The target was small ribosomal subunit protein uS17: MAEERNVRKVRVGKVVSDKMEKTVVVAVERKVPHALYNKPMVSTKRFKAHDENNECRIGDTVKIVETRPLSKDKCWRVVEILERQK

The starting antibody Fv, numbered sequentially along each chain, was: VH: DVQLVESGGGLVQPGGSRKLSCAASGFTFKLYDMHWVRQAPEKGLEWVAYITPDGTMKYYADTVKGRFTISRDNPKNTLFLQMTSLRSEDTAMYYCAREYYGPDYGAWVMDVWGAGTTVTVSS VL: DIQLTQSPASLAVSLGQRVTISCRASESVLLRGKNWLQWYQQKPGQPPKLLIYAASILQSGVPARFSGSGSGTDFSLNIHPVEEDDIAMYFCQQDLFLRWTFGGGTKLEIK

Predicted structure:
Amino acid sequence: MAEERNVRKVRVGKVVSDKMEKTVVVAVERKVPHALYNKPMVSTKRFKAHDENNECRIGDTVKIVETRPLSKDKCWRVVEILERQK
Amino acid sequence: DVQLVESGGGLVQPGGSRKLSCAASGFTFKLYDMHWVRQAPEKGLEWVAYITPDGTMKYYADTVKGRFTISRDNPKNTLFLQMTSLRSEDTAMYYCAREYYGPDYGAWVMDVWGAGTTVTVSS
Amino acid sequence: DIQLTQSPASLAVSLGQRVTISCRASESVLLRGKNWLQWYQQKPGQPPKLLIYAASILQSGVPARFSGSGSGTDFSLNIHPVEEDDIAMYFCQQDLFLRWTFGGGTKLEIK
Repeated sequence: MAEERNVRKVRVGKVVSDKMEKTVVVAVERKVPHALYNKPMVSTKRFKAHDENNECRIGDTVKIVETRPLSKDKCWRVVEILERQK
Repeated sequence: DVQLVESGGGLVQPGGSRKLSCAASGFTFKLYDMHWVRQAPEKGLEWVAYITPDGTMKYYADTVKGRFTISRDNPKNTLFLQMTSLRSEDTAMYYCAREYYGPDYGAWVMDVWGAGTTVTVSS
Repeated sequence: DIQLTQSPASLAVSLGQRVTISCRASESVLLRGKNWLQWYQQKPGQPPKLLIYAASILQSGVPARFSGSGSGTDFSLNIHPVEEDDIAMYFCQQDLFLRWTFGGGTKLEIK
């Protein structure tokens, strides 16, 4: 019987700010139901994520994973740059 | 069974070096944050070092920063602590511990500890 | 770093009595509605064992006679009724912001 596991939330989004030391802001889009429309609506949520090596740039598509709070507002870290802009 | 087994302790002279190993079994090692925690004889616990599952983030207690390096070999299910410039105050039992994420409460806790390995720094 | 001060440093009680161990943090460990504080038991010759996390949540397999309470800076571990198996050192621990610190420990003995 294998242990089930240490499952952390994972999100994919676009870097929209990289002005802070070792910290980026990642915009993650999701589709949400809207009561007045027959179609889902897009909602965007922003997350502060840790970027240990300051490698992310605005426009990059990144994978972030949930982690223990690194500061009052930062509980995510960048684990992969999936796509560079340009 | 989930198990952590430390090795590599022993007697070392001041200024010397020692590399500790922690062999993990019974769980998917590469998914877990890991720690080293030490306990001097007849004293309390002191956190020493932390490493993320992918090894990209490493943090150290101020008392060991610059002298100790935590690392991991995920294919071999092994955690390491490289110690250099050892001092008498580094004499302790060294434990490795895994960090478990409890999704129901969103808690990260050191839930499994090894039995420890003793490092003694003495002339 | 957040300092944790435990009291008492040691105590001896009779079987069946209630024990309360105090842990005071130099700064609040409350963040996002959770207290980032754990309690560990360490029996002689053994590694620490997790008892309680998030101040009050009992780890799986830990007897219900253990409980934790408190918030912010003031925390307590309660044991009732005390049994022979509870002879150990007890440590509180906080884990905010990549700064793991432990209390000095409380030694529990049976009279």

All structures and outcomes described here were computed, and none was measured.

The first mutant, heavy-chain T56S/Y101E, was predicted to diminish binding relative to the starting design, which remained the incumbent. Ser56 preserved the threonine's hydrogen bond to target Arg77. Tyr101, in CDR-H3, had packed against target Val7 and Arg8 and hydrogen-bonded to Asn6 and Glu66, whereas glutamate only grazed the surface, making it the likelier cause.

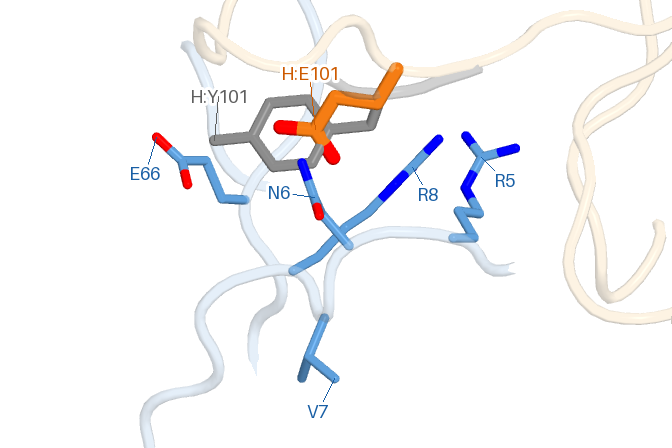
Heavy-chain Y101E with target Arg5, Asn6, Val7, Arg8 and Glu66, showing the old side chain in gray, the new in orange and the target in blue. The close-ups each come from a single predicted structure, whose polar contacts are dashed; only those that persist from model to model count as bonds in the text.

With heavy-chain E99T, computed binding went down sharply. CDR-H3 Glu99 had formed a salt bridge with target Arg68, which the short, neutral threonine could not replace. The backbone hydrogen bond from heavy-chain Trp108 to Arg68 also disappeared, suggesting that the glutamate helped organize neighboring contacts.

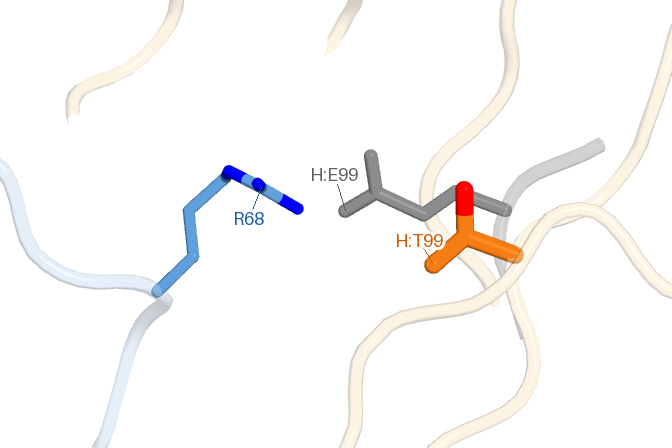
Heavy-chain E99T with target Arg68.

Heavy-chain L31E/T56A was predicted to boost binding and became the incumbent. In CDR-H1, position 31 gave up packing on target Arg5 and a backbone hydrogen bond to Asn6; in CDR-H2, position 56 lost its hydrogen bond to target Arg77. These contacts did not explain the gain, although a glutamate may have suited the positive charge of the nearby target arginines.

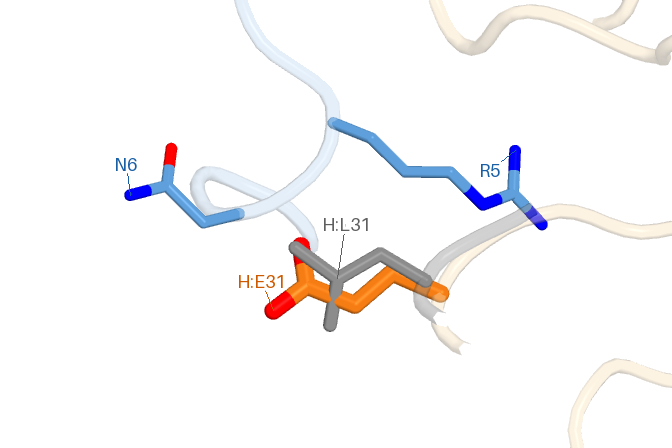
Heavy-chain L31E with target Arg5 and Asn6.

The light-chain mutant L31A/F97L was predicted to be severely damaging. Alanine removed CDR-L1 packing against target Pro69 and Lys72, while leucine in CDR-L3 still reached Pro69 and Ser71 but not Lys72. Heavy-chain Trp108 also lost its hydrogen bond to target Arg68. This target loop seemed to favor bulky hydrophobic cover, though neither substitution was tested alone.

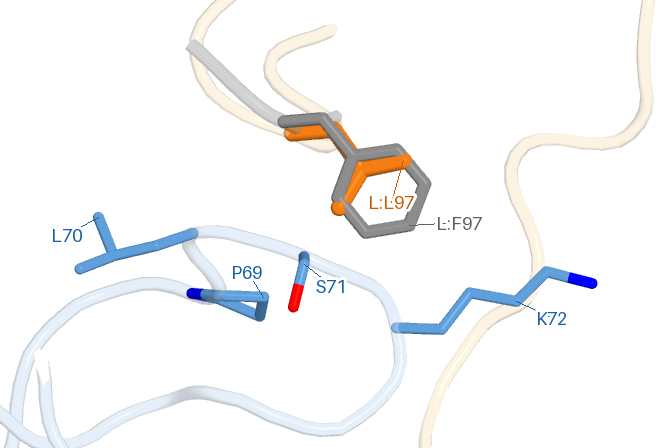
Light-chain F97L with target Pro69, Leu70, Ser71 and Lys72.

Combining heavy-chain Y100F with light-chain L31K/R32K sent computed binding far down. No reliable pose emerged, so the new contacts were unknown. In the incumbent, heavy-chain Tyr100 only brushed target Arg5, whereas light-chain Leu31 lay against target Pro69 and Lys72, and light-chain Arg32 hydrogen-bonded to that lysine's backbone. Replacing a hydrophobic contact with a positive charge beside a target lysine was one plausible liability.

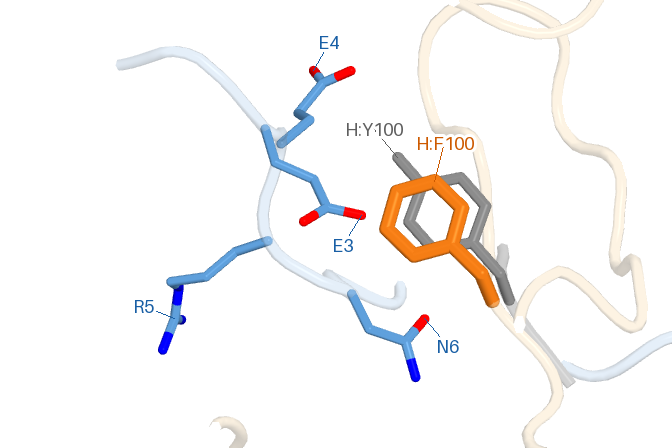
Heavy-chain Y100F with target Glu3, Glu4, Arg5 and Asn6.

Heavy-chain E31N/T52N with light-chain D95T was predicted to diminish binding greatly. Asn31 made a backbone hydrogen bond to target Asn6, but Asn52 lost the threonine's packing on target Arg77. In CDR-L3, Thr95 kept a backbone hydrogen bond to target Arg68 without the aspartate's salt bridge or packing. Heavy-chain Trp108 also lost its packing on target Glu66 and its hydrogen bond to Arg68, so a looser hold on that arginine probably contributed.

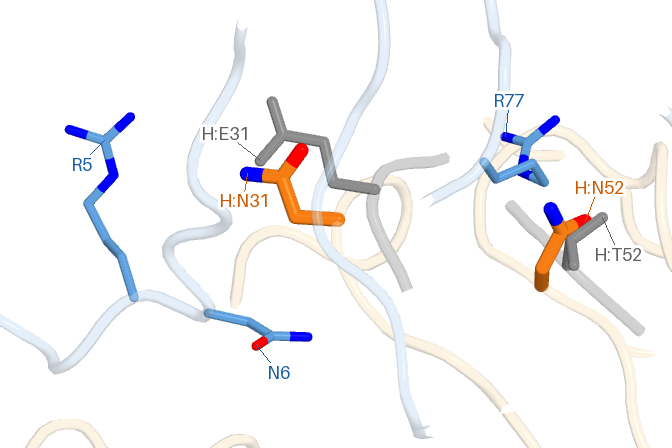
Heavy-chain E31N/T52N with target Arg5, Asn6 and Arg77.

The single substitution W108Y in the heavy chain was predicted to be tolerated, with no clear gain, and the incumbent was retained. Tyrosine lost packing on target Glu66 but still lay against Arg8, Thr67 and Arg68 and kept the backbone hydrogen bond to Arg68. A smaller aromatic ring apparently sufficed at this CDR-H3 position.

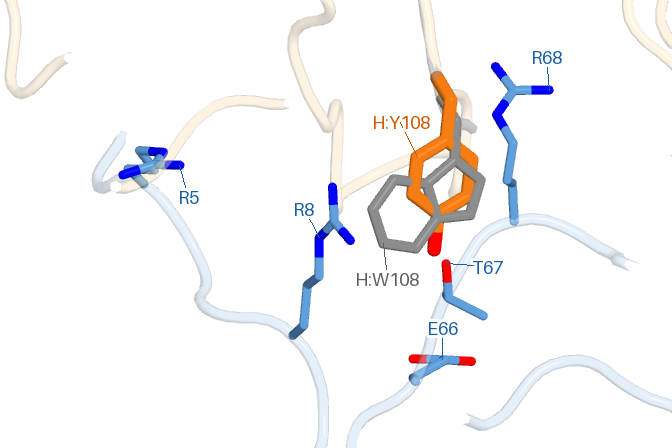
Heavy-chain W108Y with target Arg5, Arg8, Glu66, Thr67 and Arg68.

For heavy-chain Y100K/W108Q with light-chain F97A, computed binding went down steeply, and the complex could not be modelled with confidence. The mutant lacked both the tryptophan that had covered target Arg8 and Glu66 to Arg68 and the phenylalanine that had covered target Pro69, Ser71 and Lys72. It also introduced a lysine near target Arg5. Lost packing, charge repulsion or both could have been responsible.

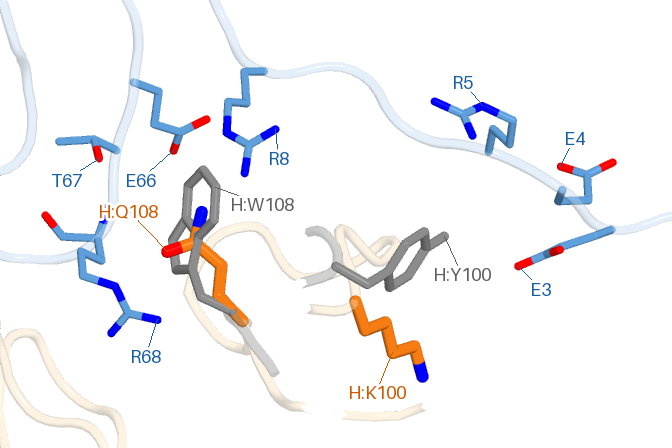
Heavy-chain Y100K/W108Q with target Glu3, Glu4, Arg5, Arg8, Glu66, Thr67 and Arg68.

Heavy-chain D33G/Y50I was predicted to be highly damaging and yielded no dependable pose. Asp33 in CDR-H1 had formed a salt bridge with target Arg8, while Tyr50 had scarcely met target Thr67. The missing charge pair offered the simplest explanation, but a structural role for the tyrosine could not be excluded.

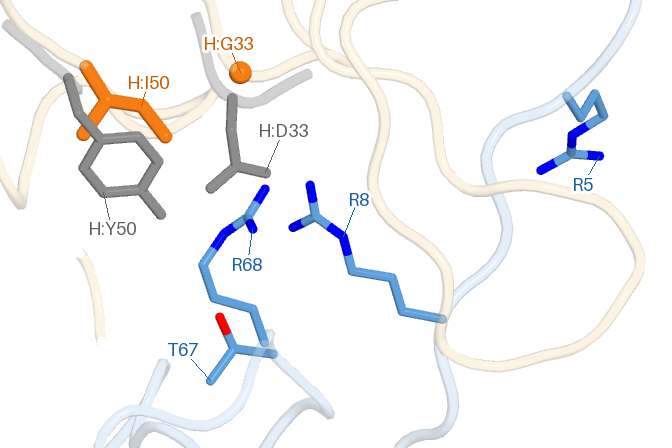
Heavy-chain D33G/Y50I with target Arg5, Arg8, Thr67 and Arg68.

Pairing heavy-chain E31P with light-chain L98W was predicted to diminish binding markedly. Pro31 made a backbone hydrogen bond to target Asn6. Trp98 kept the leucine's packing on target Arg68 and Leu70, adding contact with Thr67 and a hydrogen bond to the Arg68 backbone. However, heavy-chain Met57 came away from target Leu70, and light-chain Phe97 from target Lys72. The large ring may have displaced its neighbors, or the loss of negative charge at heavy-chain position 31 may have mattered.

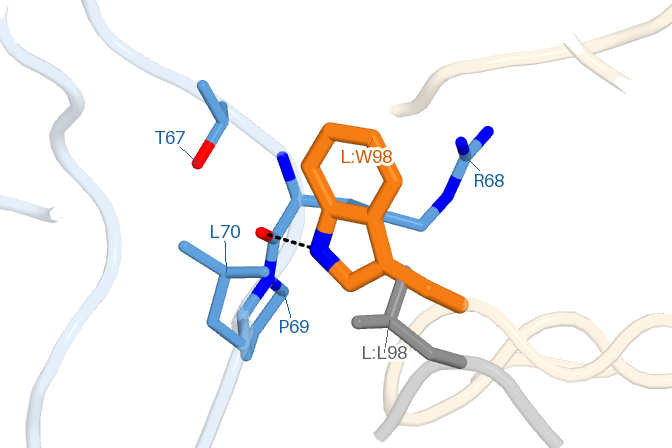
Light-chain L98W with target Thr67, Arg68, Pro69 and Leu70.

When heavy-chain D104N accompanied light-chain D95E/L98F, computed binding went down substantially. Position 104 made no stable target contact with either residue. Glu95 retained the salt bridge to target Arg68 but lost the aspartate's packing and backbone hydrogen bond. Phe98 added contact with target Pro69, while heavy-chain Met57 again left target Leu70. Fit, and not just charge, may therefore have mattered around Arg68.

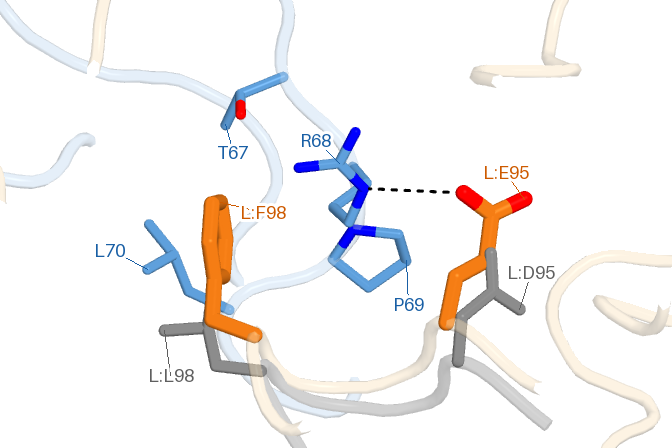
Light-chain D95E/L98F with target Thr67, Arg68, Pro69 and Leu70.

Heavy-chain Y101F/W108Y with light-chain L98I left computed binding about level, and the incumbent stood. Phe101 lost the hydrogen bond to target Glu66 and packed on Asn6 and Arg8 instead of Val7 and Arg8. Tyr108 still engaged target Thr67 and Arg68, whereas Ile98 only skimmed target Pro69 and Leu70. Set beside the earlier mutant containing Y101E, this suggested that the ring at position 101 mattered more than its hydroxyl.

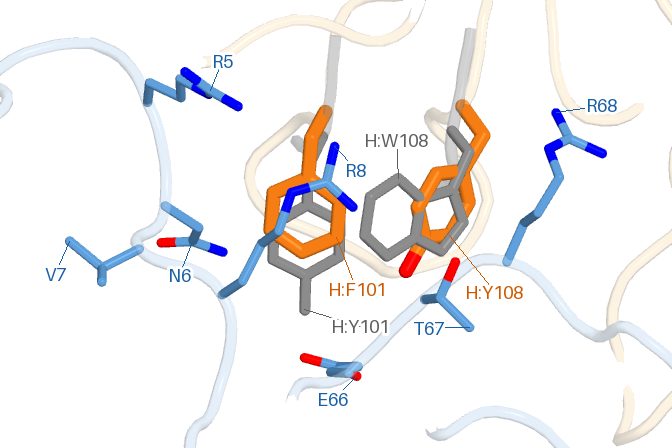
Heavy-chain Y101F/W108Y with target Arg5 to Arg8 and Glu66 to Arg68.

On its own, light-chain D95G was predicted to be damaging. Glycine surrendered the salt bridge, packing and backbone hydrogen bond to target Arg68, and heavy-chain Trp108 lost its hydrogen bond to the same residue. The arginine instead engaged heavy-chain Asp33 and Tyr50, a rearrangement that seemed to compensate only in part.

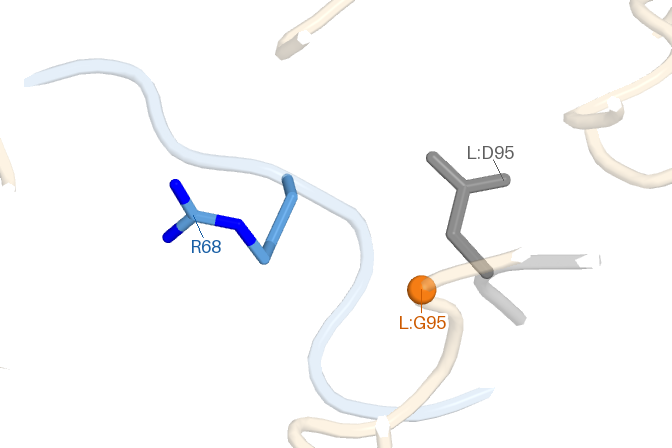
Light-chain D95G with target Arg68.

Heavy-chain T52V made computed binding go up and was carried into the incumbent. Like threonine, valine in this CDR-H2 position packed on target Arg77, and new packing appeared between heavy-chain Tyr50 and target Arg68 and between heavy-chain Pro53 and target Arg8. Exchanging a hydroxyl for a methyl group preserved the branched shape and perhaps better suited the aliphatic part of Arg77.

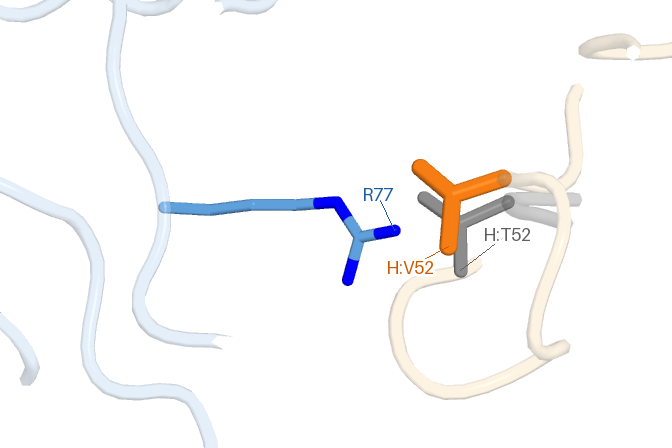
Heavy-chain T52V with target Arg77.

The heavy-chain mutant G26V/M57Y/E99D was predicted to diminish binding severely. Val26 made only a glancing new contact with target Glu3. In CDR-H2, Tyr57 kept the methionine's packing on target His50 and Leu70 but lost Glu52 and Arg77, while Asp99 maintained the salt bridge to target Arg68. A rigid ring may have fitted less well than flexible methionine, although the shorter acid could also have been costly.

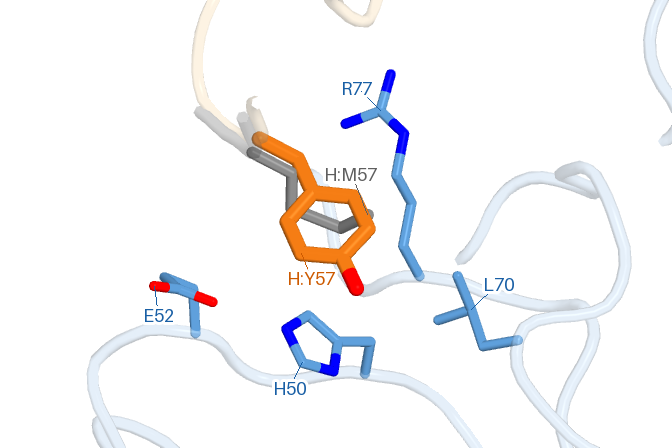
Heavy-chain M57Y with target His50, Glu52, Leu70 and Arg77.

Heavy-chain Y32F/Y59R with light-chain L37F was predicted to be advantageous and replaced the incumbent. Where both tyrosines had made only marginal contact, Phe32 packed against target Arg5 and Asn6, and Arg59 formed a salt bridge with target Glu52. Target Glu4 also gained packing from heavy-chain Phe27 and hydrogen bonds from heavy-chain Thr28. Light-chain framework position 37 had no persistent target contact before or after, so the heavy-chain substitutions were the likelier contributors, though none was isolated.

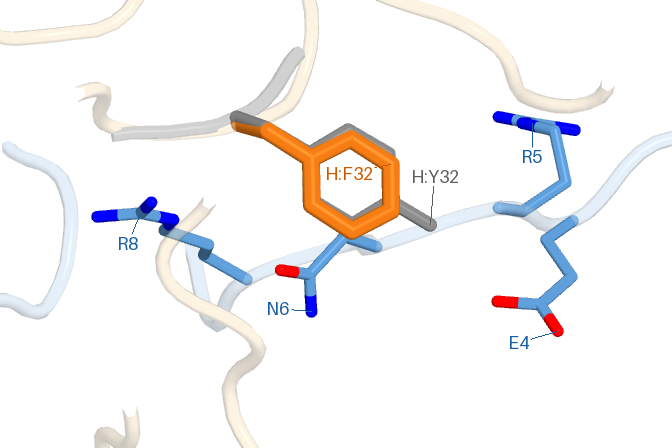
Heavy-chain Y32F with target Glu4, Arg5, Asn6 and Arg8.

The best design overall thus carried heavy-chain L31E/Y32F/T52V/T56A/Y59R and light-chain L37F: VH: DVQLVESGGGLVQPGGSRKLSCAASGFTFKEFDMHWVRQAPEKGLEWVAYIVPDGAMKRYADTVKGRFTISRDNPKNTLFLQMTSLRSEDTAMYYCAREYYGPDYGAWVMDVWGAGTTVTVSS VL: DIQLTQSPASLAVSLGQRVTISCRASESVLLRGKNWFQWYQQKPGQPPKLLIYAASILQSGVPARFSGSGSGTDFSLNIHPVEEDDIAMYFCQQDLFLRWTFGGGTKLEIK

Its computed binding was far above that of the start, and its interface was confidently modelled. In this complex, heavy-chain Glu31 formed a salt bridge with target Arg5, and heavy-chain Arg98 formed another with target Glu4.

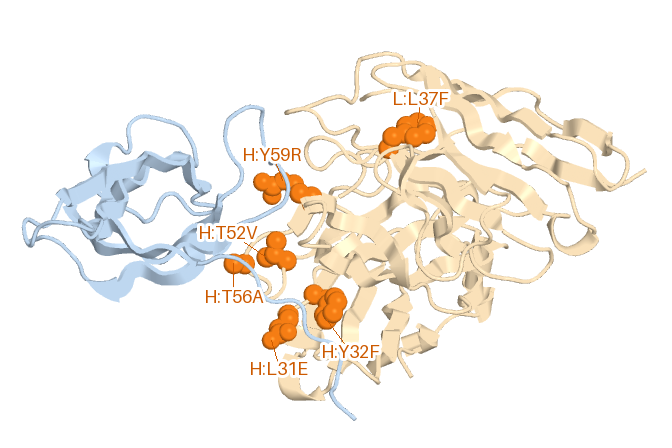
The whole final complex, with the target in pale blue, the binder in pale orange and side chains that differ from the start as orange spheres.

Taken together, the predictions favored a binder that met the target's arginines with well-placed acids. Target Arg68 was central, held by heavy-chain Glu99 and light-chain Asp95, each of which was supported by a single-substitution mutant. Heavy-chain Glu31, Asp33 and Asp54 paired with target Arg5, Arg8 and Arg77, respectively, while heavy-chain Arg59 complemented target Glu52. Around these charges, the heavy chain was best served by aromatic rings at positions 32, 101 and 108, valine at 52 and flexible methionine at 57; a hydrogen bond from position 56 appeared dispensable. Light-chain Leu31, Phe97 and Leu98 supplied hydrophobic cover for the target loop from Arg68 to Lys72.

The predictions disfavored removing either acid that held target Arg68. With less certainty, because the substitutions came in combinations, they also disfavored changing the length of those acids, removing heavy-chain Asp33, replacing the contacting CDR-H3 rings with polar side chains, shrinking light-chain Leu31 and Phe97, and placing aromatic rings at heavy-chain position 57 or light-chain position 98.